# Shaping a minibinder against a Nostoc toprim domain-containing protein

The starting design is a 70-residue helical minibinder with no settled position on its target, a toprim domain-containing protein from Nostoc. The target sequence may cover just one domain of that protein.

Target sequence: MYLGSIPKRREGWFYFHLGGQPTDPVEKVVLLKSPIDAVSFAMLEYQLRGDVPPNRTLYMALDNPKSLPVEQLQHIPNLQVAFDSDDEGNAAARVVKELLPQSKRLKCKADDWNQQLIDYLKQKKQQLRQEQDLSL

Starting design: SKEKKEELFETTIPLLDLLFKNGASAETIREVVEDFGEEISKKDSDEYSERLIARLFAHFEKVIKKKKSQ

Every structure and binding effect here comes from computation rather than measurement. Each mutant is made from the baseline, meaning the best design so far, and is compared with it. Target residues are always labelled as such, and all others belong to the binder.

## The end of helix 1 and the start of helix 2

The first mutation to be evaluated is L18I, in helix 1, and the resulting binder is predicted to hold the target more loosely than the baseline. Isoleucine branches closer to the backbone than leucine and generally suits a helix less well. Neither design can be placed reliably on the target, however, so contacts offer no explanation.

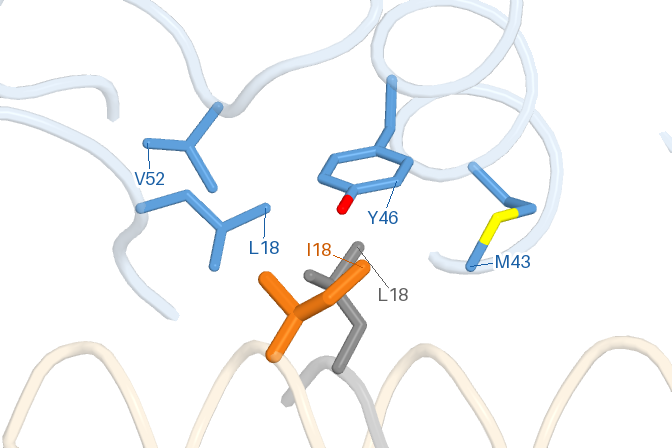
L18I is shown with target L18, M43, Y46 and V52, with the old side chain in gray, the new one in orange and target residues in blue. The close-ups each come from a single predicted structure, whose polar contacts are dashed; the text goes by what most predictions agree on, which may be fewer bonds.

In the T28L mutant, the modelled bond with the target is weaker than in the baseline. A small polar side chain in helix 2 becomes larger and hydrophobic, but the binder's position remains uncertain, and so does the cause.

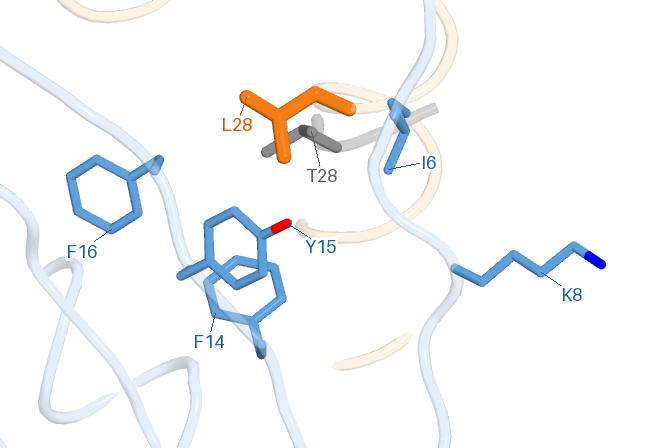
T28L is shown with target I6, K8, F14, Y15 and F16.

N22Q, in helix 1, seems to help predicted binding. The binder now takes up a definite position, with Q22 hydrogen bonding to the backbone of target G19 and resting against target V52. Glutamine carries the same amide as asparagine on a side chain one carbon longer, and that reach may be what allows the bond. N22Q enters the baseline.

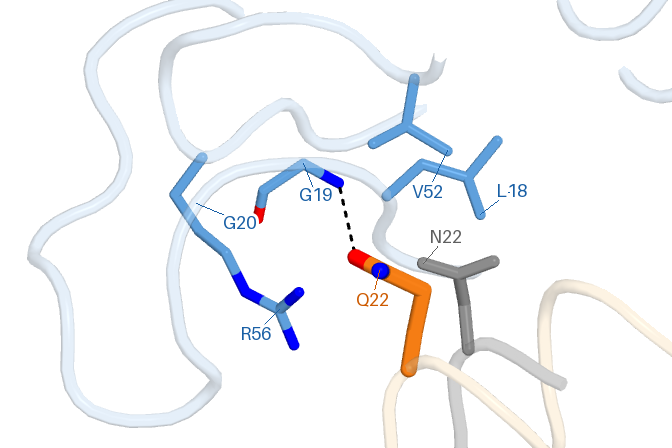
N22Q is shown with target L18, G19, G20, V52 and R56.

Next under evaluation is L18A, and the result is predicted to be a far looser binder than the baseline. Binder L18 lies against the ring of target Y46, whereas the alanine mutant has no dependable placement. A methyl group is probably too small to preserve that hydrophobic contact.

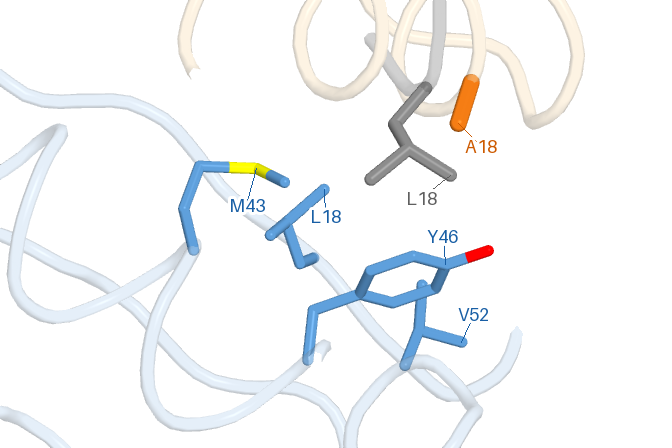
L18A, laid onto the earlier design's pose, is shown with target L18, M43, Y46 and V52.

## Along the faces of helices 1 and 2

With E39R and K43N together in helix 2, the computed bond with the target is weaker than in the baseline. E39 packs against target P35 and I36, while R39 keeps target I36, hydrogen bonds to target S34 and forms salt bridges with target D37 and D112. N43 gives up the contact that K43 makes with target I36.

The binder also shifts. E7 pairs with target K122, Q22 meets target L18 and T28 meets target F14, but K4 leaves target I118, L15 leaves target F16 and Q22 loses its backbone hydrogen bond. The new charge pairs apparently fail to repay what is lost.

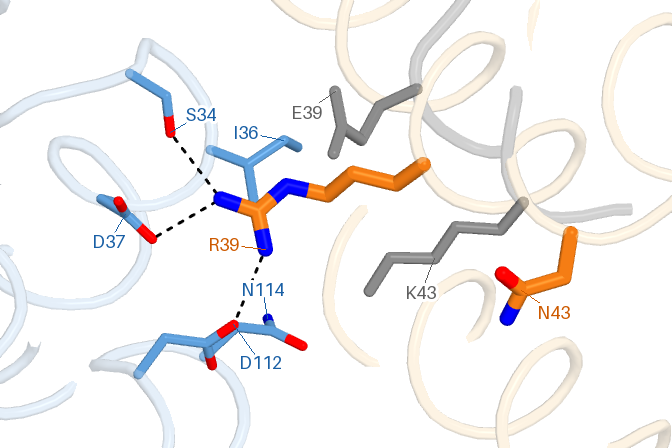
E39R and K43N are shown with target S34, I36, D37, D112 and N114, with the old binder laid onto the new pose.

L18Y combined with E34Q seems to hurt predicted binding badly. In the baseline, L18 touches target Y46 and E34, in helix 2, has no lasting contact, while the mutant cannot be placed with confidence. Tyrosine may be too bulky or polar for position 18, although its effect cannot be separated from that of E34Q.

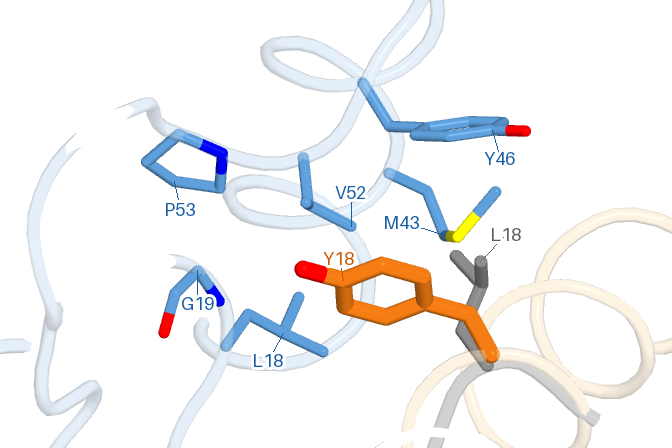
L18Y, laid onto the earlier design's pose, is shown with target residues including L18, M43, Y46 and V52.

When L18I and Q22M are evaluated together, the binder is predicted to be far looser than the baseline. It loses the defined position in which L18 meets target Y46 and Q22 meets target G19 and V52. Methionine cannot reproduce the amide's hydrogen bond, and L18I is unfavorable by itself in the starting design, so both may contribute.

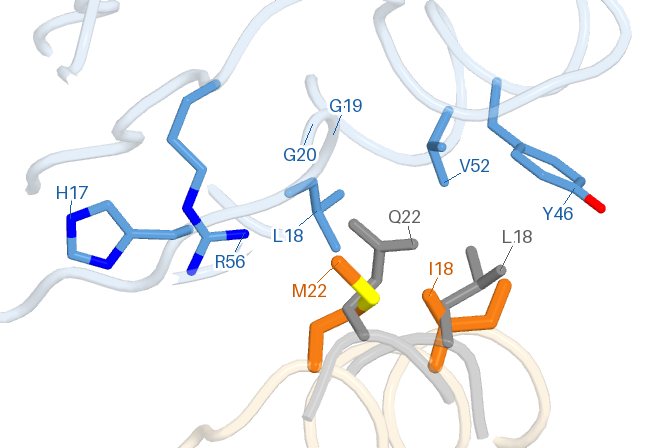
Q22M and L18I are shown with target residues including L18, G19, Y46 and V52.

In the mutant carrying E38K and E39L, the modelled bond is weaker than in the baseline. Position 38 makes no stable contact with either charge. L39 keeps target P35 but trades target I36 for target F14. Elsewhere, binder L18 gains target L18 and F36 loses target I36. Poorer coverage of target I36 is a plausible cause, as is the altered charge of helix 2.

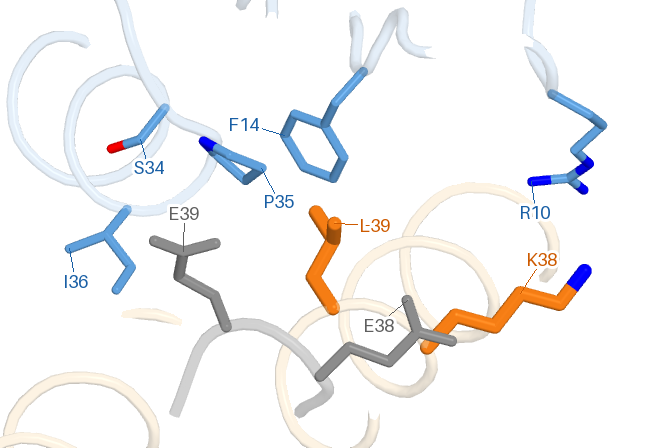
E39L and E38K are shown with target R10, F14, S34, P35 and I36.

L19Y, in helix 1, appears to do great harm to computed binding. L19 sits against target F16, on a strand, and with tyrosine the binder no longer settles in a clear position. The space beside that target ring may not accommodate a large, rigid side chain.

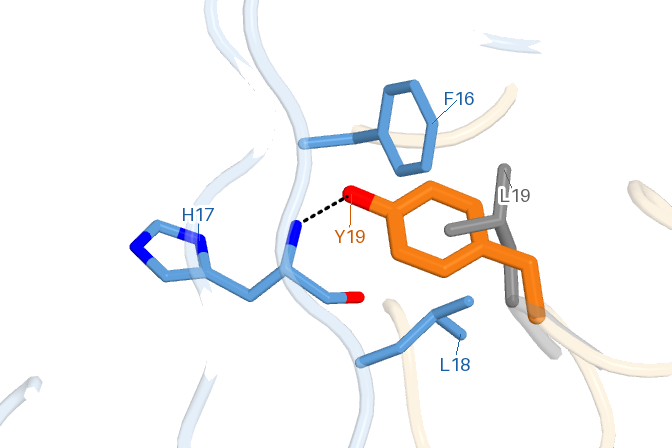
L19Y is shown with target F16, H17 and L18.

The next pair evaluated is E7D and E34Q, giving a binder expected to be looser than the baseline. D7, early in helix 1, touches target I118 just as E7 does, and position 34 still has no steady partner. The contacts do not explain the decline, and the baseline continues to carry only N22Q.

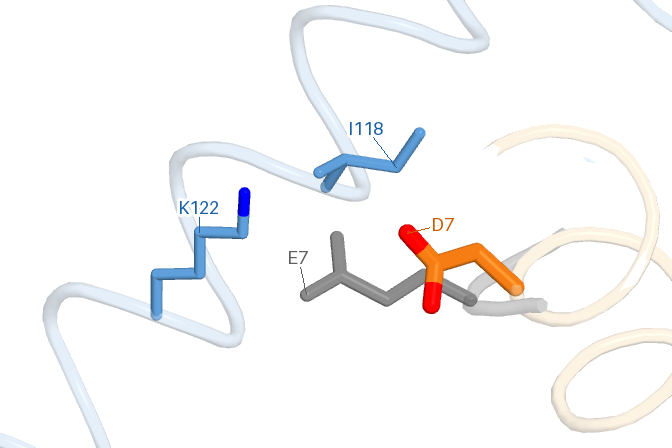
E7D is shown with target I118 and K122.

## Positions 14, 27 and 28

In the mutant with P14Q and T28E, the predicted bond with the target is far stronger than in the baseline. P14 only grazes target M43, and Q14 grazes target M43 and Q47. Where T28 brushes target R9, E28 hydrogen bonds to both the backbone and the side chain of target H17. L15 also gains target L18, and F36 gains target P35.

Removing a proline may steady helix 1, while glutamate may fasten helix 2 to the target strand. Neither mutation can take the credit alone, and both enter the baseline.

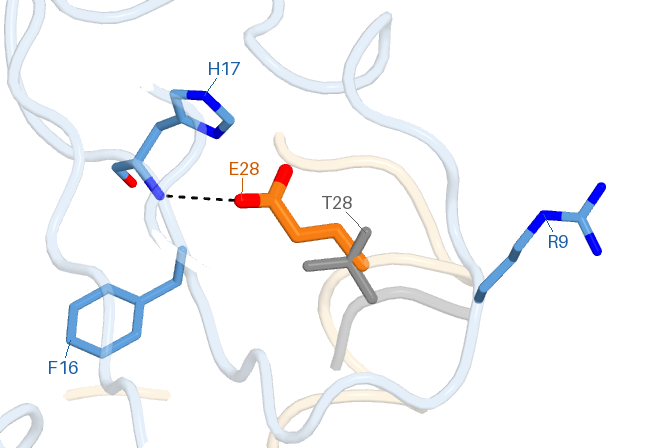
T28E is shown with target R9, F16 and H17.

Evaluating E28I gives a binder predicted to be looser than this new baseline. The hydrogen bonds to target H17 disappear, I28 finds no lasting contact, and F36 loses target P35. Together with T28L, this suggests that a hydrophobic side chain is of little use here.

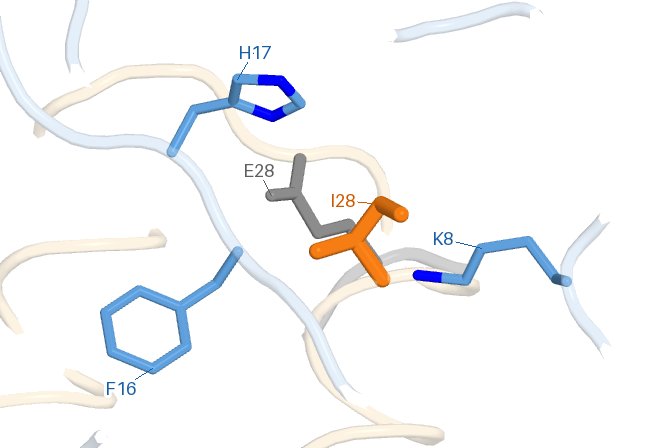
E28I is shown with target K8, F16 and H17.

In the E27K mutant, the computed bond is about as strong as in the baseline. Neither side chain at this helix 2 position engages the target steadily, which probably explains why reversing the charge matters so little. E27 is retained.

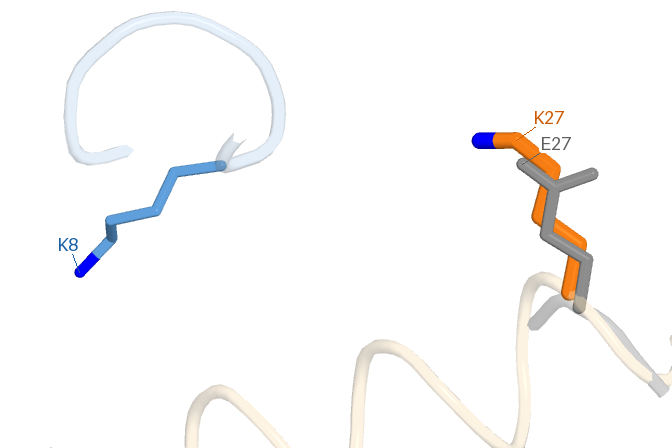
E27K is shown with target K8.

## In and around the hydrophobic surface

E7F with L15H, both in helix 1, seems to hurt predicted binding. In this baseline E7 forms a salt bridge with target K125, which F7 exchanges for packing against target L117, I118 and L121. L15 nestles among target F16, L18, V39 and M43. H15 keeps all but target L18, and V32 loses target F16. Placing polar histidine in such an oily patch may outweigh anything F7 adds, though the pair leaves this unresolved.

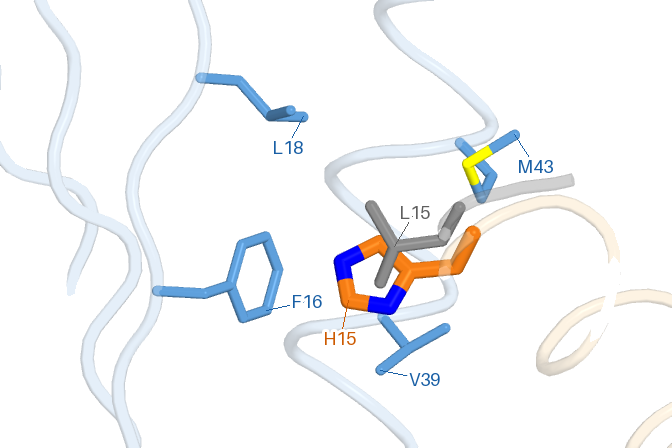
L15H is shown with target F16, L18, V39 and M43.

K43A is evaluated next, and the resulting binder is modelled as looser than the baseline. Lysine makes only glancing contact with target I36, and alanine has no consistent contact. Even a light touch from a long side chain may be useful at this end of helix 2.

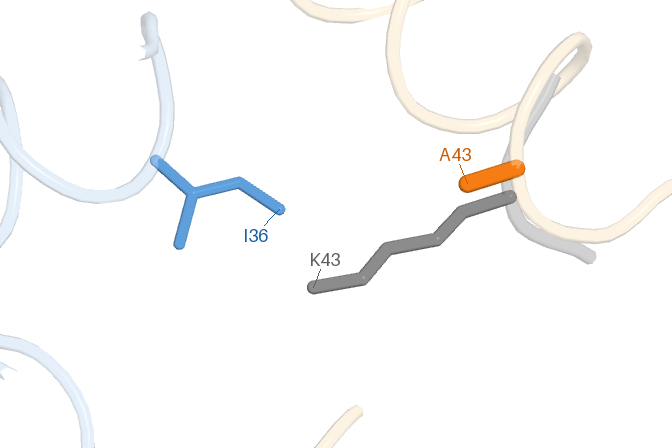
K43A is shown with target I36.

In the K43R mutant, the predicted bond is about as strong as in the baseline. Arginine packs more fully against target I36, with no clear benefit. Set beside the mutants containing A43 and N43, this suggests that either long, positively charged side chain will serve. K43 stays.

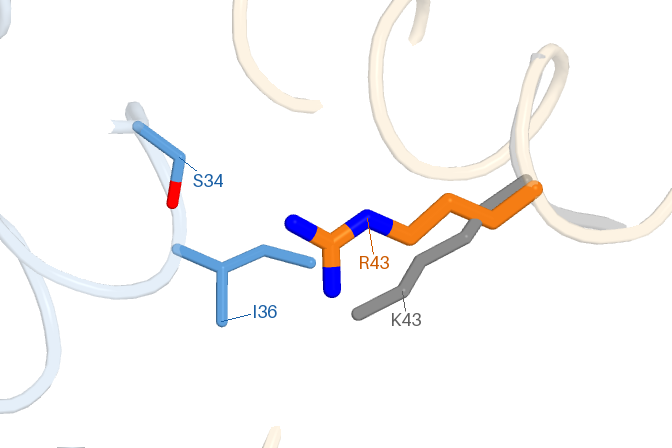
K43R is shown with target S34 and I36.

L19F seems to hurt modelled binding severely. F19 keeps the leucine's contact with target F16 and adds target H17, so the contacts alone do not account for the loss. Since tyrosine also fares badly, the likely lesson is that an aromatic ring has an unsuitable shape for position 19.

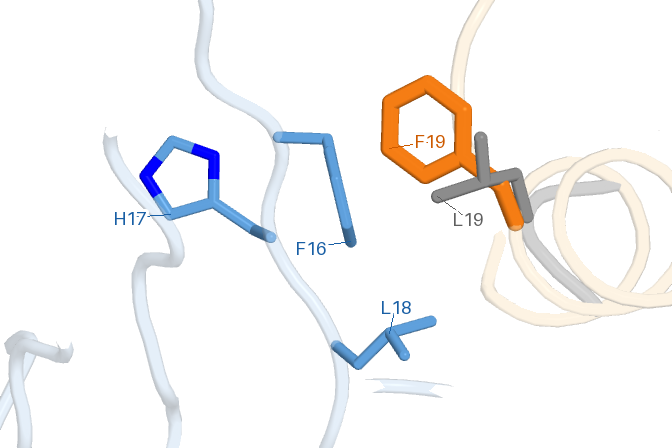
L19F is shown with target F16, H17 and L18.

Evaluation of I13M, in helix 1, yields a binder predicted to be tighter than the baseline. Neither residue holds a contact with the target, and F36 loses target P35, so the interface gives no explanation. An effect on the binder's own helix or internal packing is possible. I13M is carried forward.

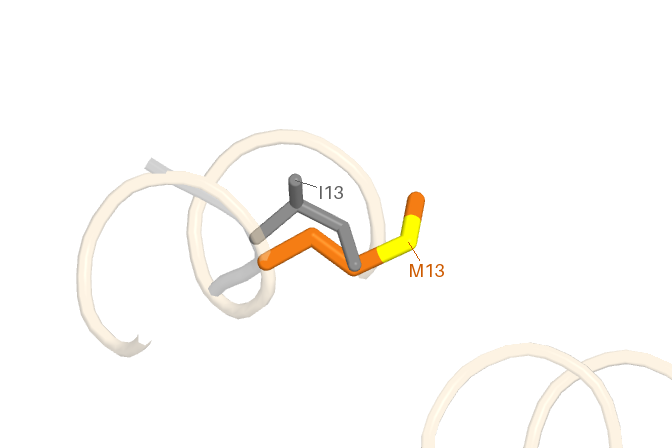
I13M is shown with no target residue close enough to be drawn.

In the mutant combining E7I and E39F, the computed bond with the target is stronger than in the baseline. E7 here touches target I118 and L121, and I7 keeps only target I118. F39 retains the glutamate's contacts with target P35 and I36 and adds target S34, while F36 gains target F14 and P35.

Both mutations replace a charge with a hydrophobic side chain beside nonpolar target surface, which may make burial easier. Shape or context probably matters too, since the pairs containing F7 and L39 lose ground. Both mutations are kept, with their separate shares unknown.

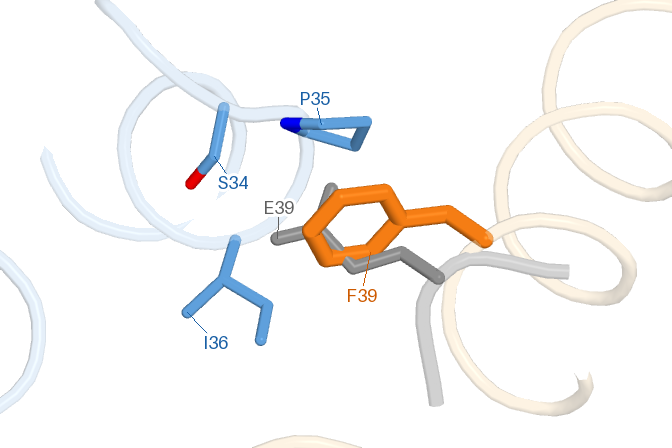
E39F is shown with target S34, P35 and I36.

## The assembled interface

The best design overall carries E7I, I13M, P14Q, N22Q, T28E and E39F. It is predicted to bind far better than the starting design, through a confidently modelled interface.

Final design: SKEKKEILFETTMQLLDLLFKQGASAEEIREVVEDFGEFISKKDSDEYSERLIARLFAHFEKVIKKKKSQ

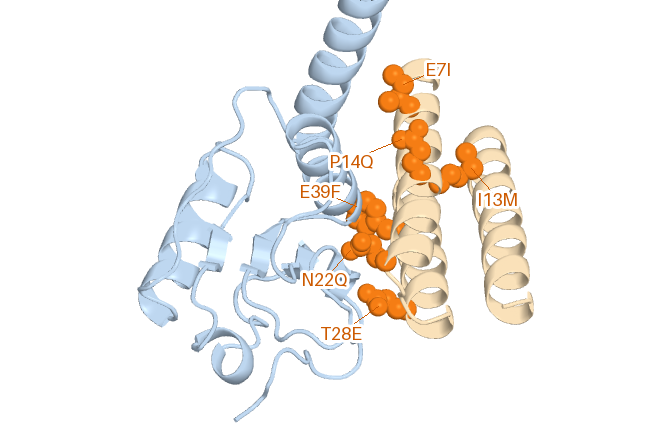
The whole final complex is shown with the target in pale blue, the binder in pale orange and the side chains that differ from the start as orange spheres.

## What the target surface wants

The predictions favor a hydrophobic face built from helices 1 and 2, with polar contacts around it. On helix 1, they favor leucine at positions 15, 18 and 19. L15 sits among target F16, L18, V39 and M43, binder L18 meets target L18, M43, Y46 and V52, and L19 rests on target F16. Earlier in the helix, K4 and I7 lie against target I118, L8 against target I36, and T11 against target M43 and L117.

On helix 2, V32 and F36 cover target F14, while F36, F39, I40 and K43 gather around target I36. The preferred combination has phenylalanine at 39 together with isoleucine at 7, and a long, positive side chain at 43.

Among polar contacts, the predictions favor glutamine at 22, which reaches the backbone of target G19. They also prefer glutamate to isoleucine at 28, although its hydrogen bonds to target H17 are not among the final design's contacts. E31 and D35 form salt bridges with target R9, and K4 hydrogen bonds to target Q115, but no mutant tests these. Methionine at 13 is favored for no evident reason, and glutamine at 14 is supported only as part of a pair.

The predictions argue against aromatic rings at 19, replacing the leucine at 18, hydrophobic residues at 28 and short side chains at 43. Less certainly, because each comes paired with another mutation, they disfavor histidine at 15, methionine at 22, and arginine or leucine at 39.